A helical minibinder for a Burkholderiales TetR regulator

The starting design is a 66-residue helical minibinder that rests against a TetR family transcriptional regulator from Burkholderiales. Its long first helix makes mostly charged contacts, while its third lays nonpolar side chains against the target. All structures and binding effects described here are computed, and none were measured.

Target sequence: MRKSRQEAAETRQRIVESASVRFRENGIDATALADLMAQAGLSHGGFYKHFASKEQVVLESLELASNALRDGMSTALEGKGGINAAVAAYLSAEHRDNPGGGCPFVALSGELARGSEEVRHAATEGIERLIAMFASEIDAPPAAAKKRALLMVSTMIGALSLARMVDDATLSDTILREARKALAQ

Starting binder: MTKEERRKARRKERVERAEAYLQRLRESYRREHGDGGDDDEEVQEYLRQASFMAYLAVKVNKEDQA

Co-folded model of the target and the binder:
């Protein structure tokens, strides 16, 4: 009985992890529940054994992606090169070209903005955490540090979004480079 | 415990989480695409694309310890 519950919990977690990647790659609406289950090697009917709704998967997938963002950015901020290295990692070609493993706030911005109160609350908590994290690394009084972090995070998200959106590779690279320069400490 | 010791402990925990997540993604990739993939390069490419943030945490930690 306990092994069976543990196996079910592990299966459930793998579905969330796969969904988190797929939502960021393709969008939430474009990702059918049947496809998520098939990618996990399960029948469509098994979905409701694990989840009450698609929104539950969305919320858990968003939390997973937001936590990975926090962990990646915190580690980069605390590493050699500090805040400049963290900004460079965020505004990199590698991040731009891999939406499924990156920031959910860029990859899902439109769908999150139109989401339920619960989805928007989860996004708010993740965004506030990101802002606070960057603010803690800015050498300024708390209010000024927060204002700068707000601008930094807004610029990082906006620049990455534009760099993914444009079809001109040179313009895309330039957007990333100019944003990195503008945010350099 | 000093401030520096707390940072090291939290960083170790974050890196361990990232490594565990990458391992679960590796297993998920092989389950989805079958066990025919003996190509470590293909799996590594998938991990880089599917988990940029976790890969970043592990990479930065290695560079700091080098």
């Amino acid at each position: 009985m306990r092994k069976s519950r543990q196996e079910a919990a592990e299966t459930r977690q793998r579905i969330v992890e796969s969904a988190s990647v797929r939502f960021r790659e393709n969008g939430i609406d474009a990702t059918a529940l049947a496809d998520l289950m098939a990618q996990a090697g399960l029948s469509h009917g098994g979905f409701y054994k694990h989840f009450a709704s698609k929104e539950q998967v969305v919320l858990e997938s968003l939390e997973l992606a937001s936590n990975a963002l926090r962990d990646g950015m915190s580690t980069a901020l605390e590493g050699k090169g500090g805040i400049n290295a963290a900004v460079a990692a965020y505004l990199s070609a590698e991040h731009r070209d891999n939406p499924g493993g990156g920031c959910p706030f860029v990859a899902l911005s439109g769908e999150l903005a139109r989401g339920s109160e619960e989805v928007r609350h989860a996004a708010t908590e993740g965004i506030e955490r990101l802002i606070a994290m960057f603010a803690s690394e800015i050498d300024a009084p708390p209010a000024a540090a927060k204002k700068r972090a707000l601008l930094m995070v807004s610029t990082m998200i906006g620049a990455l979004s534009l760099a993914r959106m444009v079809d001109d590779a040179t313009l895309s690279d330039t957007i990333l480079r100019e944003a990195r320069k503008a945010l350099a400490q | 415990m000093t401030k520096e010791e707390r940072r090291k402990a939290r960083r170790k925990e974050r890196v361990e989480r990232a490594e565990a997540y990458l391992q679960r993604l590796r297993e998920s990739y092989r389950r989805e695409h079958g066990d025919g993939g003996d190509d470590d390069e293909e799996v590594q490419e998938y991990l880089r694309q599917a988990s940029f943030m976790a890969y970043l945490a592990v990479k930065v930690n290695k560079e700091d310890q080098a």

On the binder's first helix, Arg14, Arg17 and Arg24 form salt bridges with the target's Glu78, Asp71 and Glu17, respectively. On its third, Met53 nestles among the target's Ala68, Leu69, Met73, Tyr90, His95 and Gly102, and both Phe52 and Met53 make backbone hydrogen bonds to target Gly101. Each design below changes the binder and is compared with the baseline, the best design up to that point.

The first design, F52W, ranks lower than the start. Tryptophan lies against the target's Glu94, His95 and Gly101 just as phenylalanine does, and the backbone bond survives. The larger ring finds no new partner, but the contacts don't explain the loss.

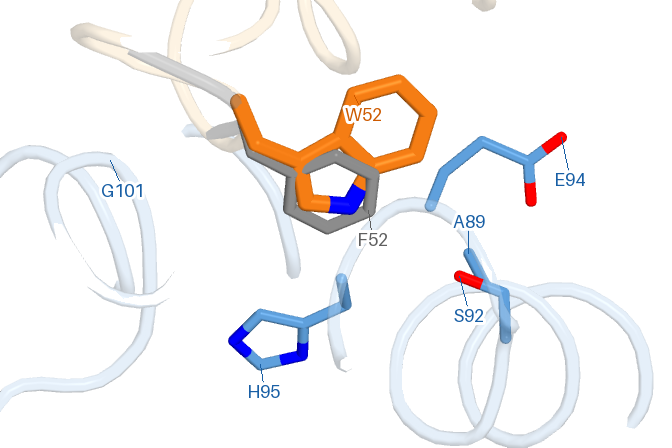
F52W near target Glu94, His95 and Gly101, with the old side chain gray, the new one orange and target residues blue. Each close-up shows one of several predicted models, with close polar atoms joined by dashes; only those that persist from model to model count as bonds in the text.

R14A brings a large predicted gain. The binder's arginine touches target Asp71 and Ser74, hydrogen-bonds to Thr75 and pairs with Glu78, whereas alanine keeps only the Asp71 contact. Its neighbors step in: binder Arg10 now pairs with Glu78, and Arg11 rests on Thr75 and bonds to the Glu78 backbone. Although some packing on target Asn98 and Gly101 is lost, removing a long side chain may let this arginine-rich helix settle more comfortably. R14A joins the baseline.

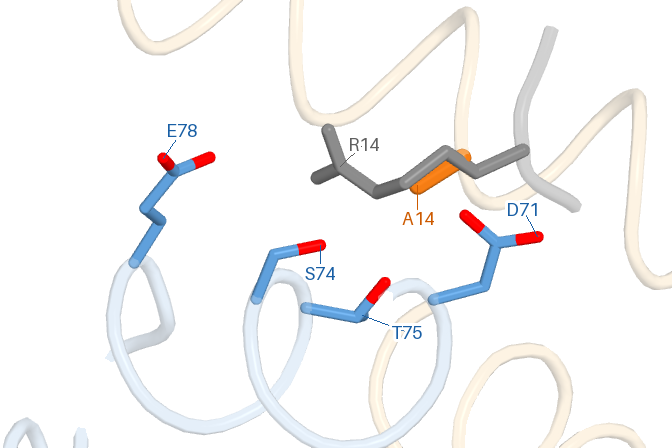
R14A beside target Asp71, Ser74, Thr75 and Glu78.

Q49R and A50Q together rank higher. Binder position 49 has a backbone hydrogen bond to target Asn98 with either side chain. At position 50, alanine only grazes the target, while the longer glutamine settles against Val21. That packing could account for the gain, though neither change is tested alone. Both are carried forward.

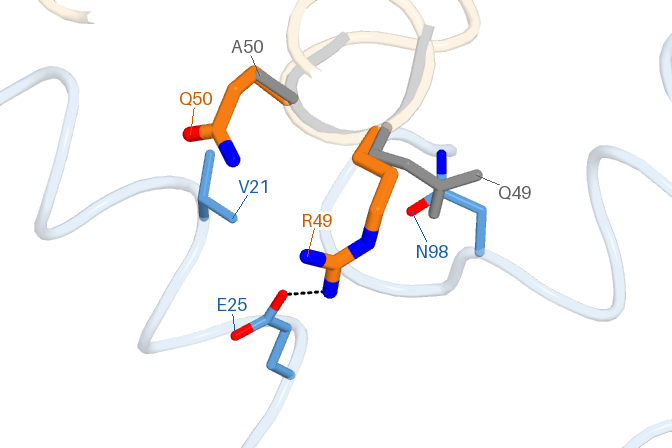
Q49R and A50Q with target Val21, Glu25 and Asn98.

Combining R11Q with R48P gives a large predicted loss. The binder's Arg11 rests on target Thr75, and the shorter glutamine hardly reaches it. Pro48 retains the backbone bond to target Asn98, but proline restricts the backbone and may strain the binder's second helix. Either change could be responsible, and both are dropped.

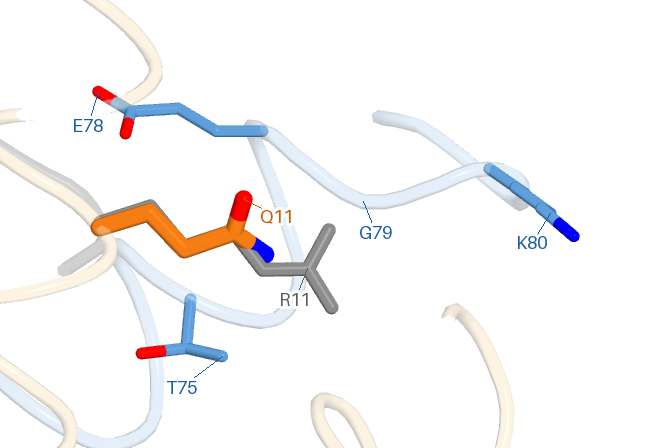
R11Q near target Thr75, Glu78, Gly79 and Lys80.

R48P with F52W is predicted to be deleterious. Both binder positions keep their contacts, 48 with target Asn98 and 52 with Glu94, His95 and Gly101, so the interface offers no clear explanation. Tryptophan has already ranked lower by itself, which leaves proline's share uncertain.

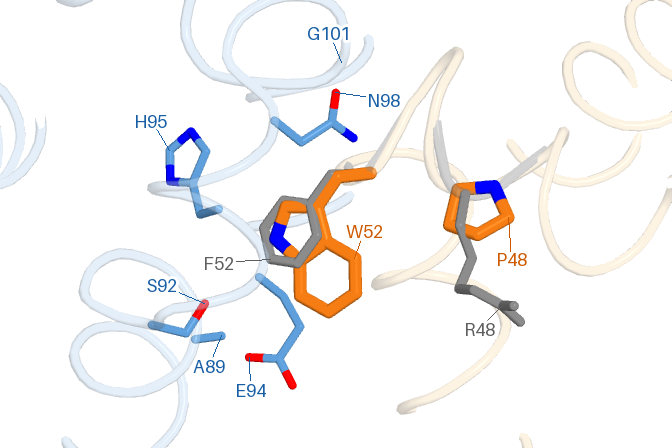
F52W and R48P with target Glu94, His95, Asn98 and Gly101.

Pairing S28N with F52W leaves the ranking about the same. Where the binder's serine only brushes the target, asparagine leans on target Arg14 and hydrogen-bonds to Glu17. Trp52 repeats the phenylalanine's contacts, and binder Arg49 loses its bond to Asn98. The new polar contact may offset a cost elsewhere, but the baseline stays.

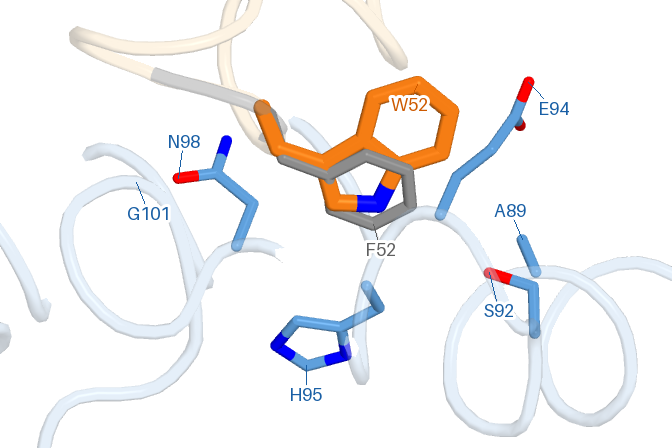
F52W among target Ala89, Glu94, His95 and Gly101.

R7Y plus R48M ranks far lower, and the binder shifts on the target. In the baseline, binder Arg7 touches target Glu78 and forms a salt bridge with Glu137. Uncharged tyrosine lies against Arg70 instead, and Met48 has no lasting target contact. The binder's Arg10 also loses its bridge to Glu78, and Arg11 leaves Thr75. The two arginines that were replaced may help hold the binder in place, though their roles can't be separated here.

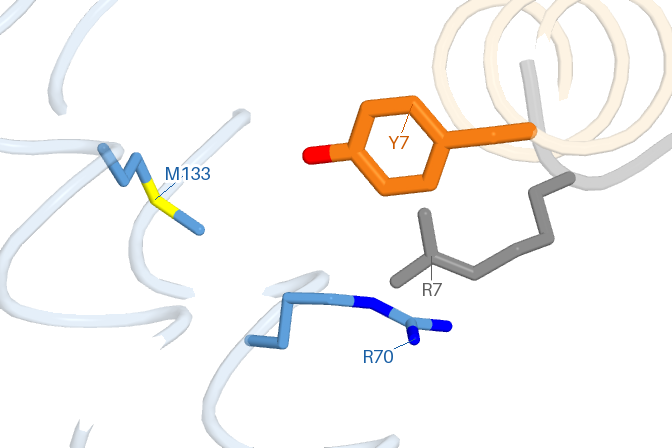
R7Y near target Arg70 and Met133, with the old binder laid onto the new pose.

R11Q with S28N is predicted to be neutral. Binder position 11 trades contact with target Thr75 for Glu78, and Asn28 again engages target Arg14 and Glu17. Glutamine is thus tolerated in this pairing, which hints that proline contributed to the earlier large loss with R11Q. Neither change is kept.

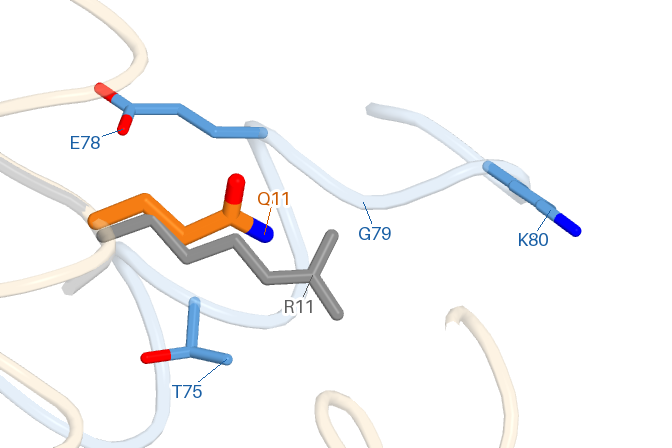
R11Q beside target Thr75, Glu78, Gly79 and Lys80.

S28G and D64L produce a predicted loss. Glycine gives up the binder's light touch on target Arg14 and Glu17, and it tends to destabilize helices. The binder's Asp64 hydrogen-bonds with target Lys80, including its backbone, while leucine merely rests on Gly79. A polar side chain probably suits this loop better, although glycine may share the blame.

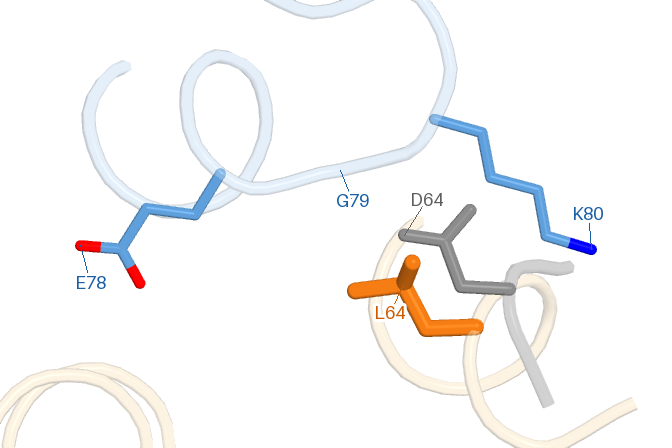
D64L next to target Glu78, Gly79 and Lys80.

On its own, R10Y ranks lower. The binder's arginine forms a salt bridge with target Glu78, which tyrosine scarcely touches. This single change suggests that the charge pairing matters, and that an aromatic ring is a poor substitute beside this acidic patch.

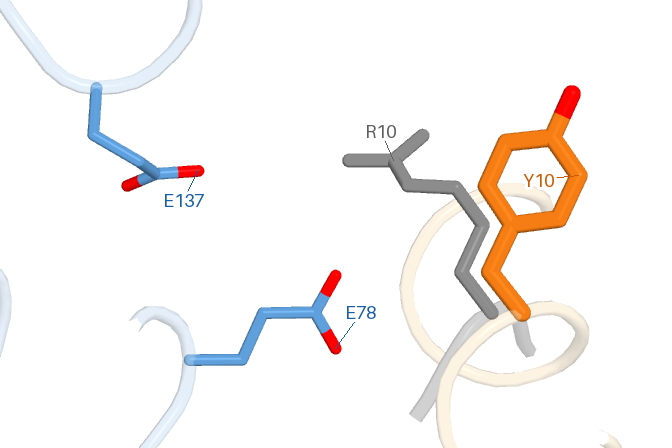
R10Y with target Glu78 and Glu137.

R26K makes no appreciable difference to the ranking. Neither side chain has a persistent contact with the target, and the swap preserves the positive charge, so little effect would be expected. The baseline keeps arginine.

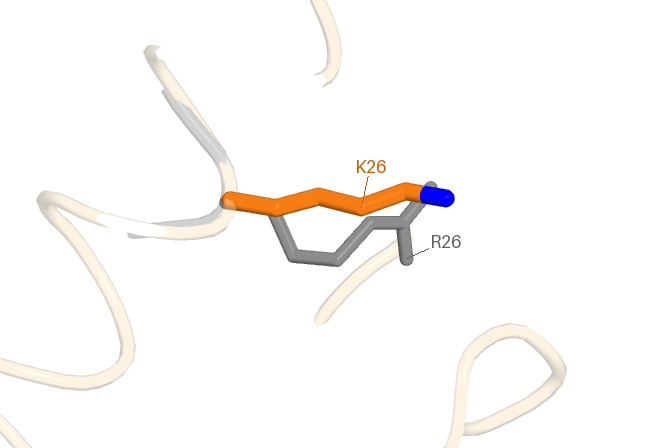
R26K, with no target residue close enough to be drawn.

F52W combined with N61Y ranks about level with the baseline. Trp52 again matches the phenylalanine's contacts, and binder position 61 only skims target Thr75 as either asparagine or tyrosine. Binder Arg7 and Arg11 gain hydrogen bonds to the target's backbone, but these bring no net predicted benefit, and the pair is set aside.

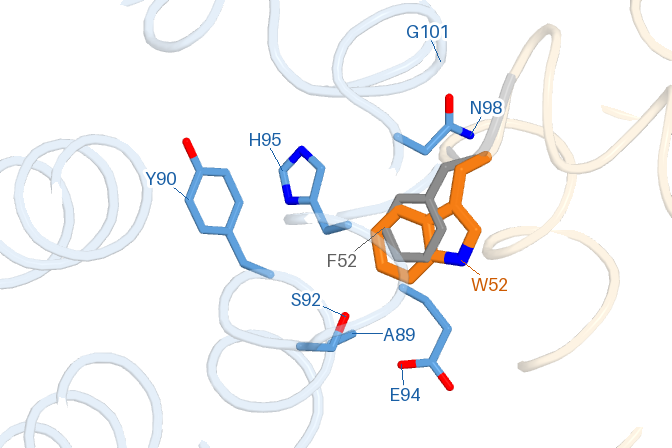
F52W near target Tyr90, Glu94, His95 and Gly101.

For R11F with R17K, the result is a predicted loss. Binder Phe11 keeps contact with target Thr75 and adds Glu78. Lys17 preserves the salt bridge to target Asp71 but lacks arginine's packing against Arg70 and Asp71. Farther along the helix, binder Tyr21 loses target Leu64 and binder Arg31 loses target Arg14. The first helix may sit less snugly, despite a few added contacts around binder positions 48 to 52.

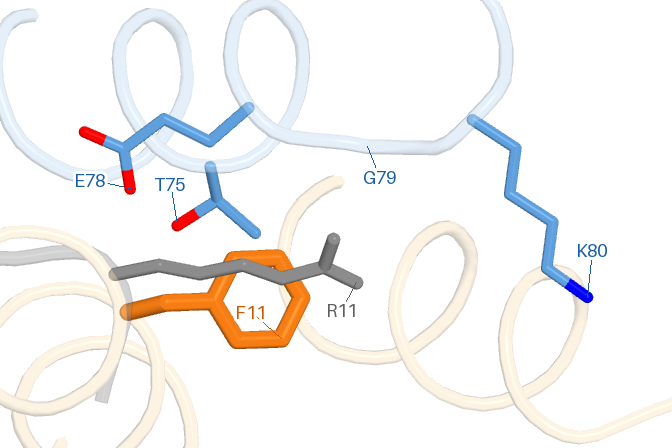
R11F against target Thr75, Glu78, Gly79 and Lys80.

M53H together with A57G is predicted to be deleterious. Histidine keeps several of the binder methionine's neighbors and adds target Cys103, but loses Met73, Tyr90 and the backbone bond to Gly101. A rigid, polar ring probably fits this largely nonpolar pocket less well than a flexible methionine. Glycine also loses the alanine's firm contact with target Thr75, so both changes may contribute.

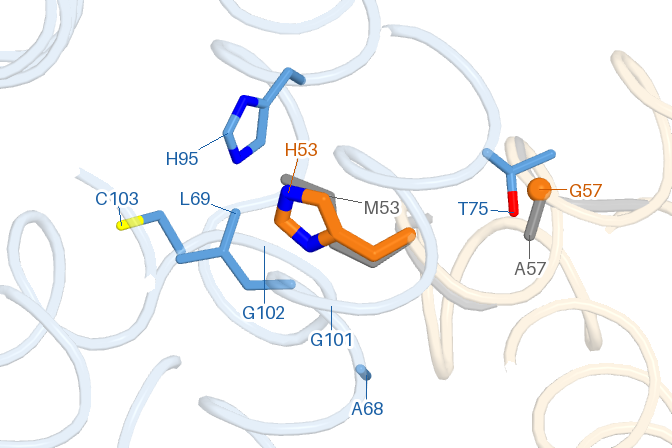
M53H and A57G with target Ala68, Leu69, Thr75, His95 and Cys103.

R31Q and V60I come out neutral in the prediction. Binder Gln31 replaces a close approach of two positive charges with a hydrogen bond to target Arg14, and Ile60 reaches Ala76 as well as Thr75. Both look chemically sensible, but binder Met53 loses its contact with target Tyr90, perhaps offsetting them. The baseline is unchanged.

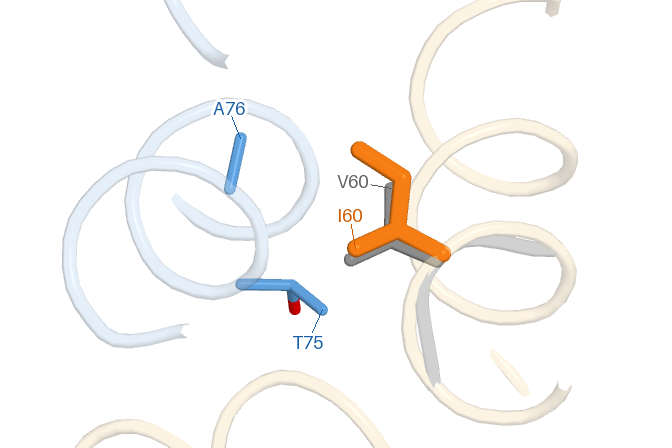
V60I beside target Thr75 and Ala76.

The best design overall carries R14A, Q49R and A50Q. It ranks far higher than the start, and its interface is predicted with confidence.

Final binder: MTKEERRKARRKEAVERAEAYLQRLRESYRREHGDGGDDDEEVQEYLRRQSFMAYLAVKVNKEDQA

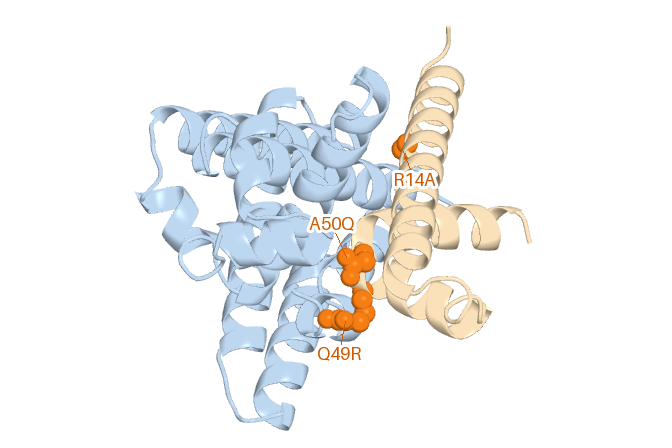
The final complex, with the target pale blue, the binder pale orange and the side chains that differ from the start as orange spheres.

The predictions favor a binder that meets this target's acidic residues with positive charges and its nonpolar pocket with close packing. On the binder's first helix, that means a small alanine at 14, with arginines at 7, 10, 17 and 24 facing target Glu137, Glu78, Asp71 and Glu17. The single changes at 14 and 10 give the clearest evidence. On the second helix, the favored design has arginines at 48 and 49, whose backbones bond to target Asn98, and Gln50 reaching Val21.

On the binder's third helix, the predictions favor flexible, nonpolar Met53 in the pocket and Phe52 beside it, both bonded to the backbone of target Gly101. Nonpolar Leu56, Ala57 and Val60 continue the contact, and polar Asp64 meets target Lys80. Tyrosine at binder position 10 is best avoided, and tryptophan at 52 never improves a design. With less certainty, since they appear only in pairs, the predictions also discourage aromatics at 7 and 11, lysine at 17, proline or methionine at 48, histidine at 53, leucine at 64 and glycine at 28 or 57.